# A nanobody against the KH-like domain of Der

The target was the KH-like domain of the GTPase Der from Streptococcus thermophilus.

Target sequence: RRISSAVLNDVIMDAIAINPTPTDKGKRLKIFYGTQVSVKPPTFVIFVNEEELMHFSYMRFLENQIRQAFGFEGTPIHLIARKRK

Starting nanobody, numbered sequentially rather than by an antibody scheme: QWQLVESGGGLVQAGGSLRLSCTASGFTGEIVVMGWYRQTAGNEREWVAFIPSDGGAVYADSVKGRFTISRDNAKNTVYLQMNSLKPEDTAVYYCAADDLETILTYSGDFPYWGQGTPVTVSS

Structure prediction before any mutation:
Amino acid sequence: RRISSAVLNDVIMDAIAINPTPTDKGKRLKIFYGTQVSVKPPTFVIFVNEEELMHFSYMRFLENQIRQAFGFEGTPIHLIARKRK
Amino acid sequence: QWQLVESGGGLVQAGGSLRLSCTASGFTGEIVVMGWYRQTAGNEREWVAFIPSDGGAVYADSVKGRFTISRDNAKNTVYLQMNSLKPEDTAVYYCAADDLETILTYSGDFPYWGQGTPVTVSS
């Protein structure tokens, strides 16, 4: 199952509104956008300012929001953070 | 071999419009994301806009509402419609791309770049 980038990014923005992105070492995680790159398993790349700021707990929060929003409960999904300047 | 070729740059008066094009050729896999950066002399490249293959475009705040990125997947071409141009939009505009393998394996600068197309906005 493939999710459009527009719908995916609406879910991501809603998730950030609920739970603001973390700050570490005076820098805040910025998420530029996400896109789905695979369906087996569903795999989403999240483009960020700094990979190290995407803490495990925040990544799991995003994963759960995506799983819940698109009905992937009980399905392994894969989130990958990628820095693109 | 792969190529990204930009065109459409030039000289325009403030308030004017230009349309940039970038055509991709020679890629063996799906081009997942294409986009535009710009650079002024002595400065780092600045992100302008990205568009995934499914069309969910995103923009830098400095161009939002004035620039529109669009994509013709049949032609492997991305367009940047630049309206209400300001002198501060003067830069060399570069096309950038990511394919499926590089998006999964590489972090950092975009892996593929064009040669650039200069845009000058005069007052």

Every structure and binding outcome here came from computation, not from experiment.

## Binder positions 52 and 103

The first variant carried I103L in CDR3. The binder's Ile103 had rested on target Val37, Val45 and Phe47, with a backbone hydrogen bond to Arg82. Under I103L, predicted affinity held steady, so the starting design remained the parent sequence. Leucine kept all of these contacts except Val37, suggesting that this hydrophobic patch accepted either isomer.

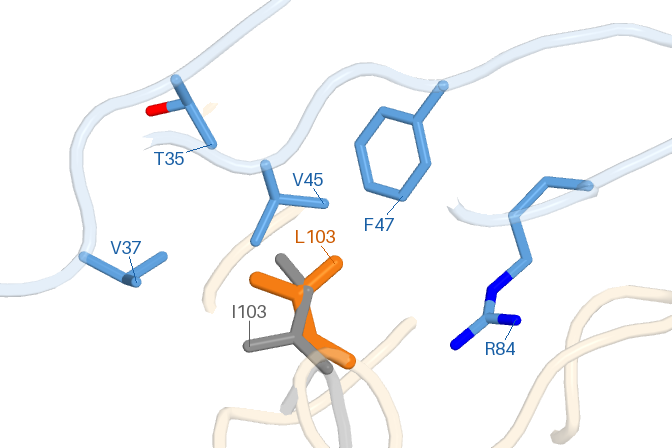
I103L near target Val37, Val45 and Phe47, with the old side chain gray, the new one orange and target residues blue. Each close-up shows one of several predicted models, with close polar atoms joined by dashes; the text follows the consensus of the predictions, so the two can differ.

The next variant combined P52S, D98E and P111A. Binder Pro52 had touched target Ser5 and Tyr33, while binder Asp98 formed a salt bridge with target Arg84 and Pro111 only grazed it. For predicted binding, the combination was neutral, and it was not kept. Ser52 hydrogen-bonded to target Ser5, Glu98 preserved the salt bridge, and Ala111 made no lasting contact. Retaining the negative charge probably made the change at 98 tolerable.

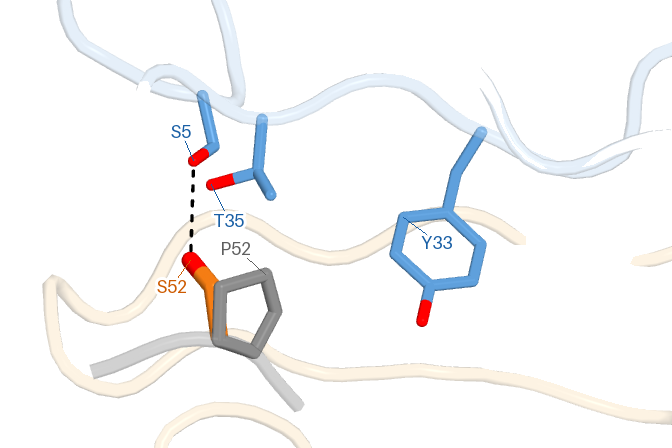
P52S beside target Ser5, Tyr33 and Thr35.

G29S and P52A were then tried with I103L. Binder Gly29 had no stable target contact, Pro52 lay against target Ser5 and Tyr33, and Ile103 occupied the hydrophobic patch. Bottom line on these substitutions: modelled binding unaffected, parent sequence unchanged. Ser29 found no partner, Ala52 only brushed the surface, and Leu103 added packing against target Arg82. Small gains and losses elsewhere may have cancelled.

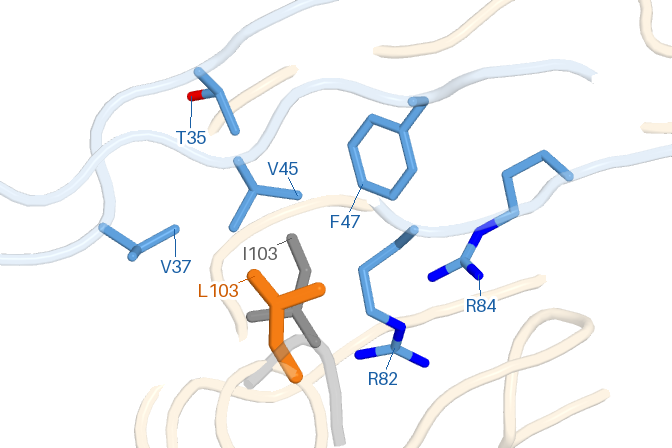
I103L among target Val37, Val45, Phe47 and Arg82.

## CDR3, its neighbours and the target's C-terminal segment

Another variant joined V33E, I103L and Y106R. In CDR1, binder Val33 had lain against target Tyr33 and Phe47. Binder Ile103 sat on the hydrophobic patch, and the backbone of Tyr106 bonded to target Arg84. Under these substitutions, predicted affinity rose sharply, and the variant became the parent sequence.

Glu33 kept both aromatic contacts while adding a hydrogen bond to target Tyr33 and a salt bridge to Arg84. Leu103 packed against target Phe47 and Arg82, and the backbone of Arg106 bonded to that same arginine. Glutamate plausibly suited its site because its methylene groups could lie against the rings while its carboxylate reached polar partners. Its contribution was not isolated, however.

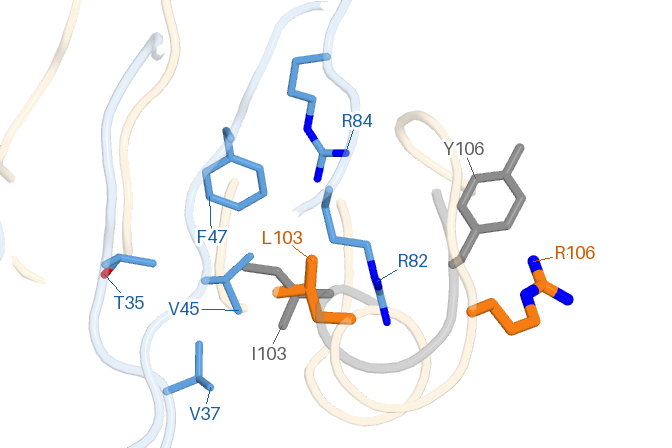
I103L and Y106R with target Phe47, Arg82 and Arg84.

L103I and R106Y next restored two starting residues, alongside S107G. Binder Leu103 had contacted target Phe47 and Arg82, Arg106 had made a backbone bond to the latter, and Ser107 had skimmed target Glu51 and Arg82. For computed binding, the set was strongly detrimental and was dropped. Ile103 packed against target Val45 instead, and both backbone bonds to Arg82 survived, but binder Phe50 lost target Phe32. Glu33 was still present, so it did not guarantee the earlier gain. Either the reversions or a loop loosened by glycine could have been responsible.

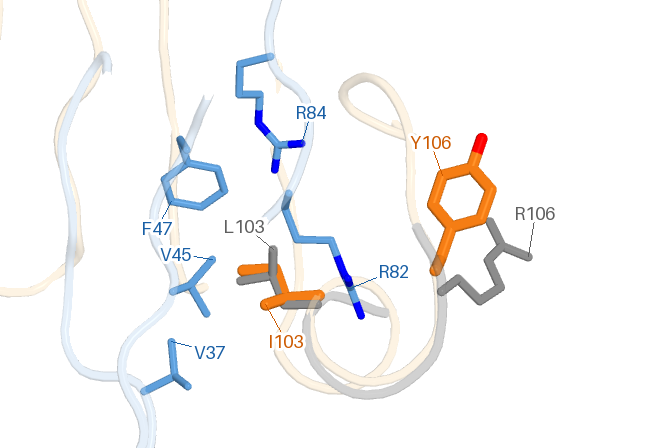
L103I and R106Y with target Val45, Phe47 and Arg82.

S107Y alone replaced the binder serine that lightly touched target Glu51 and Arg82. Bottom line on S107Y: predicted binding about the same, and serine stayed. The ring packed against both residues, while binder Gly108 lost its backbone bond to target Arg84. The position apparently had room for bulk but gained little from it.

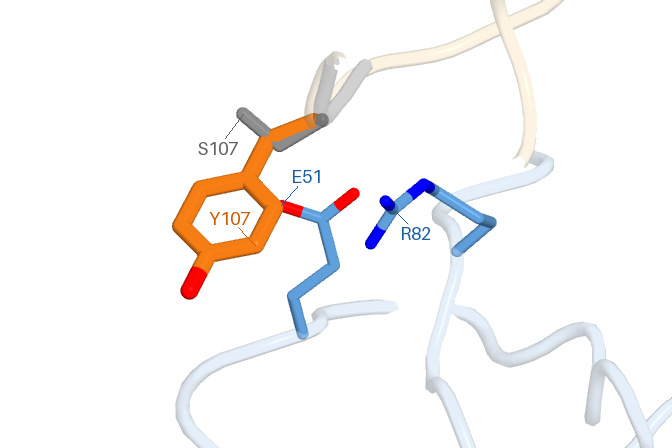
S107Y beside target Glu51 and Arg82.

L103V, R106S, S107G and D109G shortened four CDR3 side chains. Binder Leu103, Arg106 and Ser107 had clustered around target Arg82, while Asp109 touched target Arg84 and bonded to the backbone of Lys85. Under these substitutions, expected affinity fell steeply, and the parent sequence stood. No reliable binding arrangement emerged, so contacts could not explain the result. Reduced packing and a more flexible loop were possible causes.

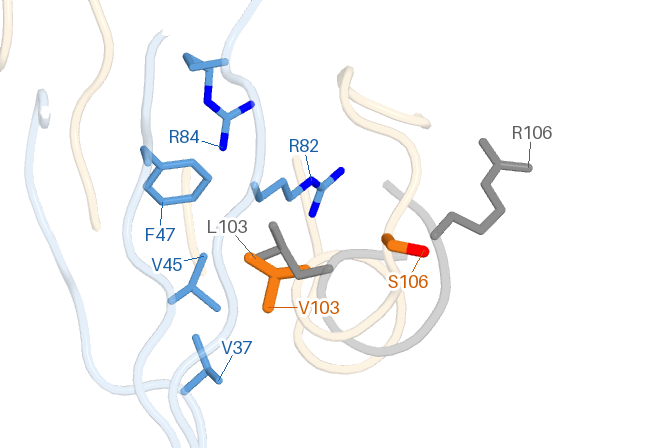
L103V and R106S with target Phe47, Arg82 and Arg84.

G108Y changed a binder glycine whose backbone had hydrogen-bonded to target Glu51 and Arg84. For predicted binding, G108Y was detrimental, and glycine was retained. Tyr108 leaned on Glu51 but made neither bond, and binder Arg106 lost its bond to target Arg82. Despite new contacts nearby, glycine probably served better by letting the backbone approach closely.

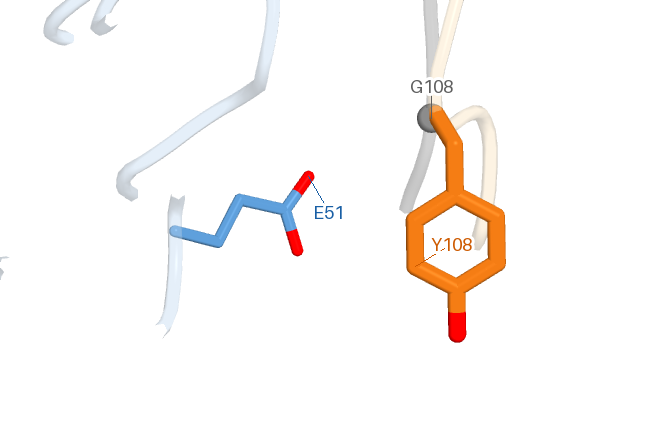
G108Y next to target Glu51.

F50E, L103W, D109L and F110D came together. Binder Phe50 had covered target Phe32, Tyr33 and Arg84, Leu103 had met target Phe47 and Arg82, and Asp109 and Phe110 both lay against target Arg84. Bottom line on this set: much poorer modelled binding, and it was discarded. The nanobody could not be placed with confidence. Replacing two contacting rings with acids may have removed important packing, though the bulky tryptophan or the loss of Asp109 could also have mattered.

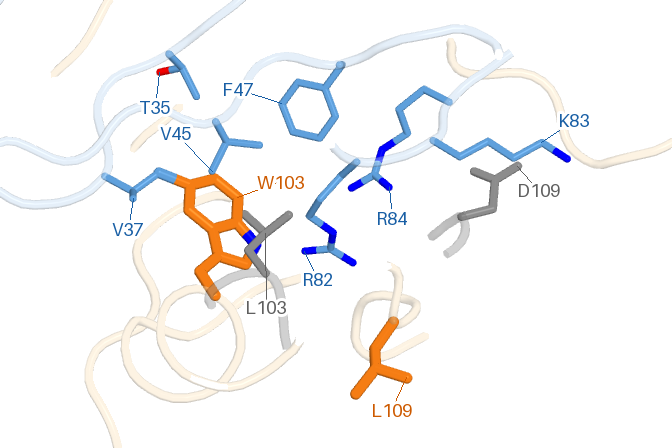
L103W and D109L with target Phe47, Arg82, Lys83 and Arg84.

## Around the target's Tyr33 and Phe47

The next variant carried E33Y, L100V, S107E and F110Y. Binder Glu33 had engaged target Tyr33, Phe47 and Arg84. In CDR3, Leu100 touched target Val37, Ser107 grazed target Glu51 and Arg82, and Phe110 rested on target Arg84. Under these substitutions, predicted affinity dropped sharply, and none was kept. There was no trustworthy pose to interpret, so loss of the Glu33 salt bridge was only one candidate explanation.

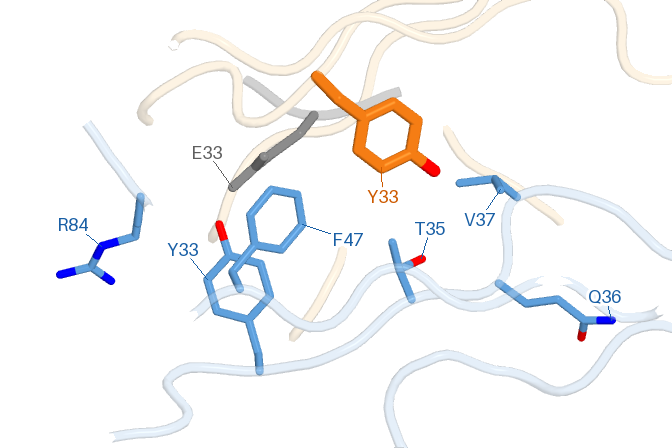
E33Y among target Tyr33, Thr35, Phe47 and Arg84.

E33H changed only the binder glutamate that linked target Tyr33, Phe47 and Arg84. For computed binding, E33H was strongly detrimental, and Glu33 stayed. The nanobody adopted a different pose, in which His33 bonded to target Tyr33 and touched Thr35 but had no salt bridge or Phe47 contact. A mostly neutral ring apparently could not replace a flexible, negatively charged side chain.

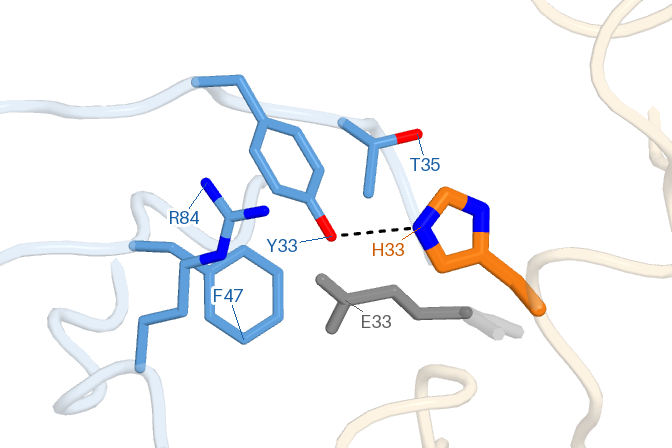
E33H with target Tyr33, Thr35, Phe47 and Arg84.

D54L, D98W, L103E and S107N followed. Binder Asp54 had hydrogen-bonded to target Ser5, Asp98 had paired with target Arg84, Leu103 had lain on target Phe47 and Arg82, and Ser107 had made only glancing contact. Bottom line on this variant: poorer predicted binding, with the parent sequence retained.

The pose changed. Leu54 now met target Thr35, Val37 and Phe47, Trp98 met target Asn9 and Tyr33, Glu103 paired with target Arg28, and Asn107 brushed target Asp10. Exchanging charged and hydrophobic side chains probably spoiled their match to the original partners.

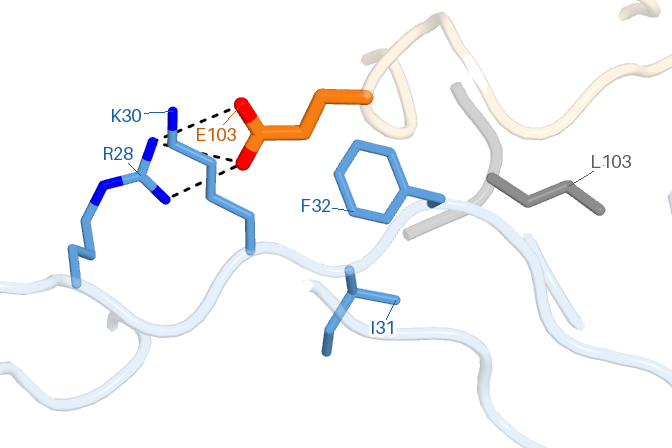
L103E near target Arg28, Lys30 and Phe32, with the old binder laid onto the new pose.

## CDR2 and the target's N-terminal helix

E33V, G56F and P111A were combined next. Binder Glu33 had held target Tyr33, Phe47 and Arg84, Gly56 had just reached target Ser5, and Pro111 had no persistent contact. Under these substitutions, modelled affinity went down, and the variant was set aside. Phe56 gained packing against target Ser5, Ala6 and Asn9, but Val33 retained only target Phe47. Losing the glutamate's polar bonds likely outweighed any benefit at the helix.

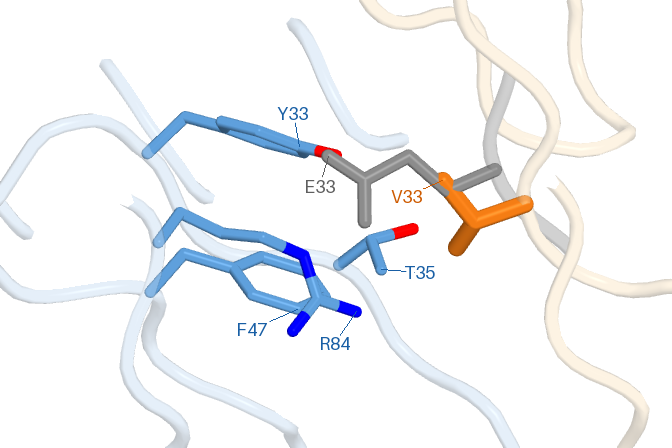
E33V beside target Tyr33, Phe47 and Arg84.

Another variant carried E30P, G56Y, E101S and P111A. Binder Gly56 had grazed target Ser5, while Glu30, Glu101 and Pro111 had no stable partners on the target. For predicted binding, the set was strongly beneficial, and it became the parent sequence. Tyr56 lay against target Ser5, Ala6, Asn9 and Tyr33, and the other new residues still made no lasting contact. A ring filling the space beside the helix was the simplest explanation, although indirect effects of the other substitutions could not be excluded.

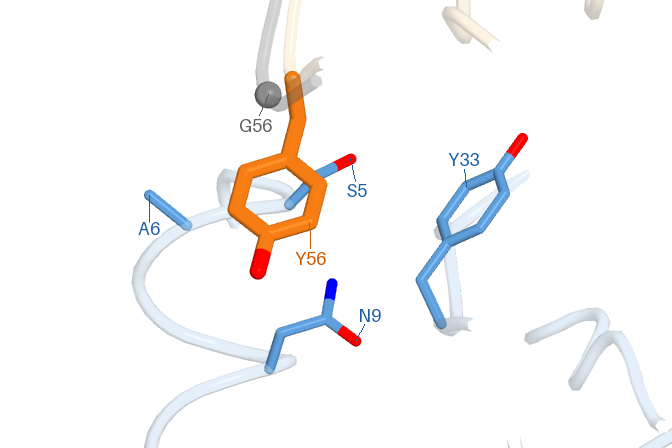
G56Y with target Ser5, Ala6, Asn9 and Tyr33.

P52A replaced a binder proline that now touched target Tyr33 and Thr35. Bottom line on P52A: slightly improved predicted binding, and it was carried forward. Ala52 kept only the Tyr33 contact, and binder Leu104 lost a backbone bond to target Arg82. The contacts did not explain this small gain.

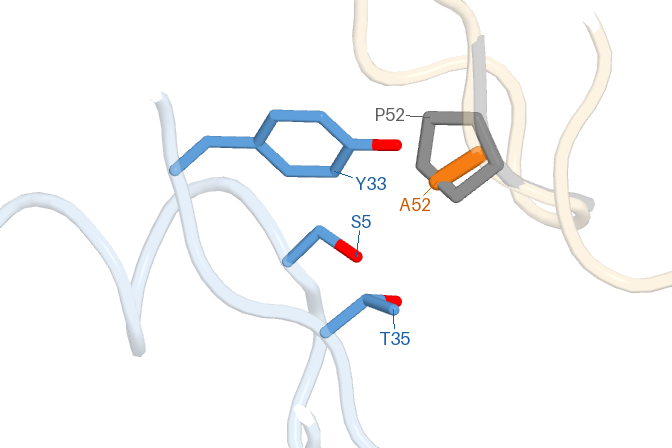
P52A near target Ser5, Tyr33 and Thr35.

## The whole interface

The best design carried E30P, V33E, P52A, G56Y, E101S, I103L, Y106R and P111A. It was predicted to bind far better than the start, with a confidently modelled interface.

Final sequence: QWQLVESGGGLVQAGGSLRLSCTASGFTGPIVEMGWYRQTAGNEREWVAFIASDGYAVYADSVKGRFTISRDNAKNTVYLQMNSLKPEDTAVYYCAADDLSTLLTRSGDFAYWGQGTPVTVSS

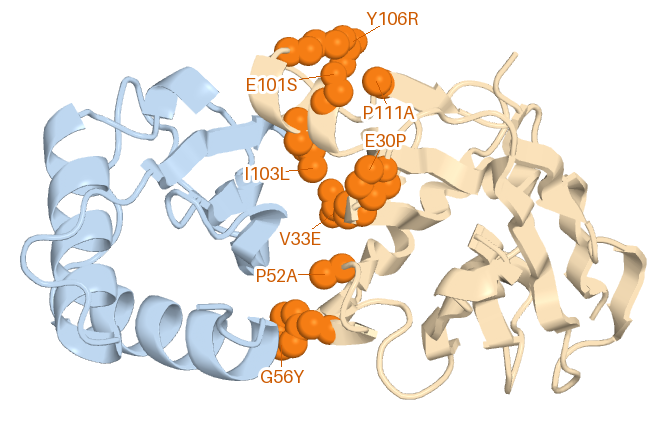
The final complex, with the target pale blue, the binder pale orange and side chains that differ from the start as orange spheres.

The predictions favored a binder that surrounded target Tyr33 and Arg84 with acids and aromatic rings. Binder Glu33 and Asp98 supplied salt bridges to Arg84, and Phe50 and Phe110 packed against it. Binder Trp47 and Phe50 covered target Phe32. At the target's helix, the favored arrangement had Asp54 bonding to Ser5 and a tyrosine at binder position 56, with a slight preference for alanine at 52.

In CDR3, the predictions favored aliphatic side chains at 100 and 103 over target Val37, Val45 and Phe47, with Leu103 and Arg106 accompanying Glu33. Glycine at 108 allowed backbone bonding to target Glu51, while 107 tolerated serine or tyrosine. The clearest substitutions to avoid were histidine at 33 and tyrosine at 108. Combined variants also argued, less specifically, against other replacements of Glu33, extra glycines in CDR3, and acids in place of the hydrophobic residues at 50, 103 and 110.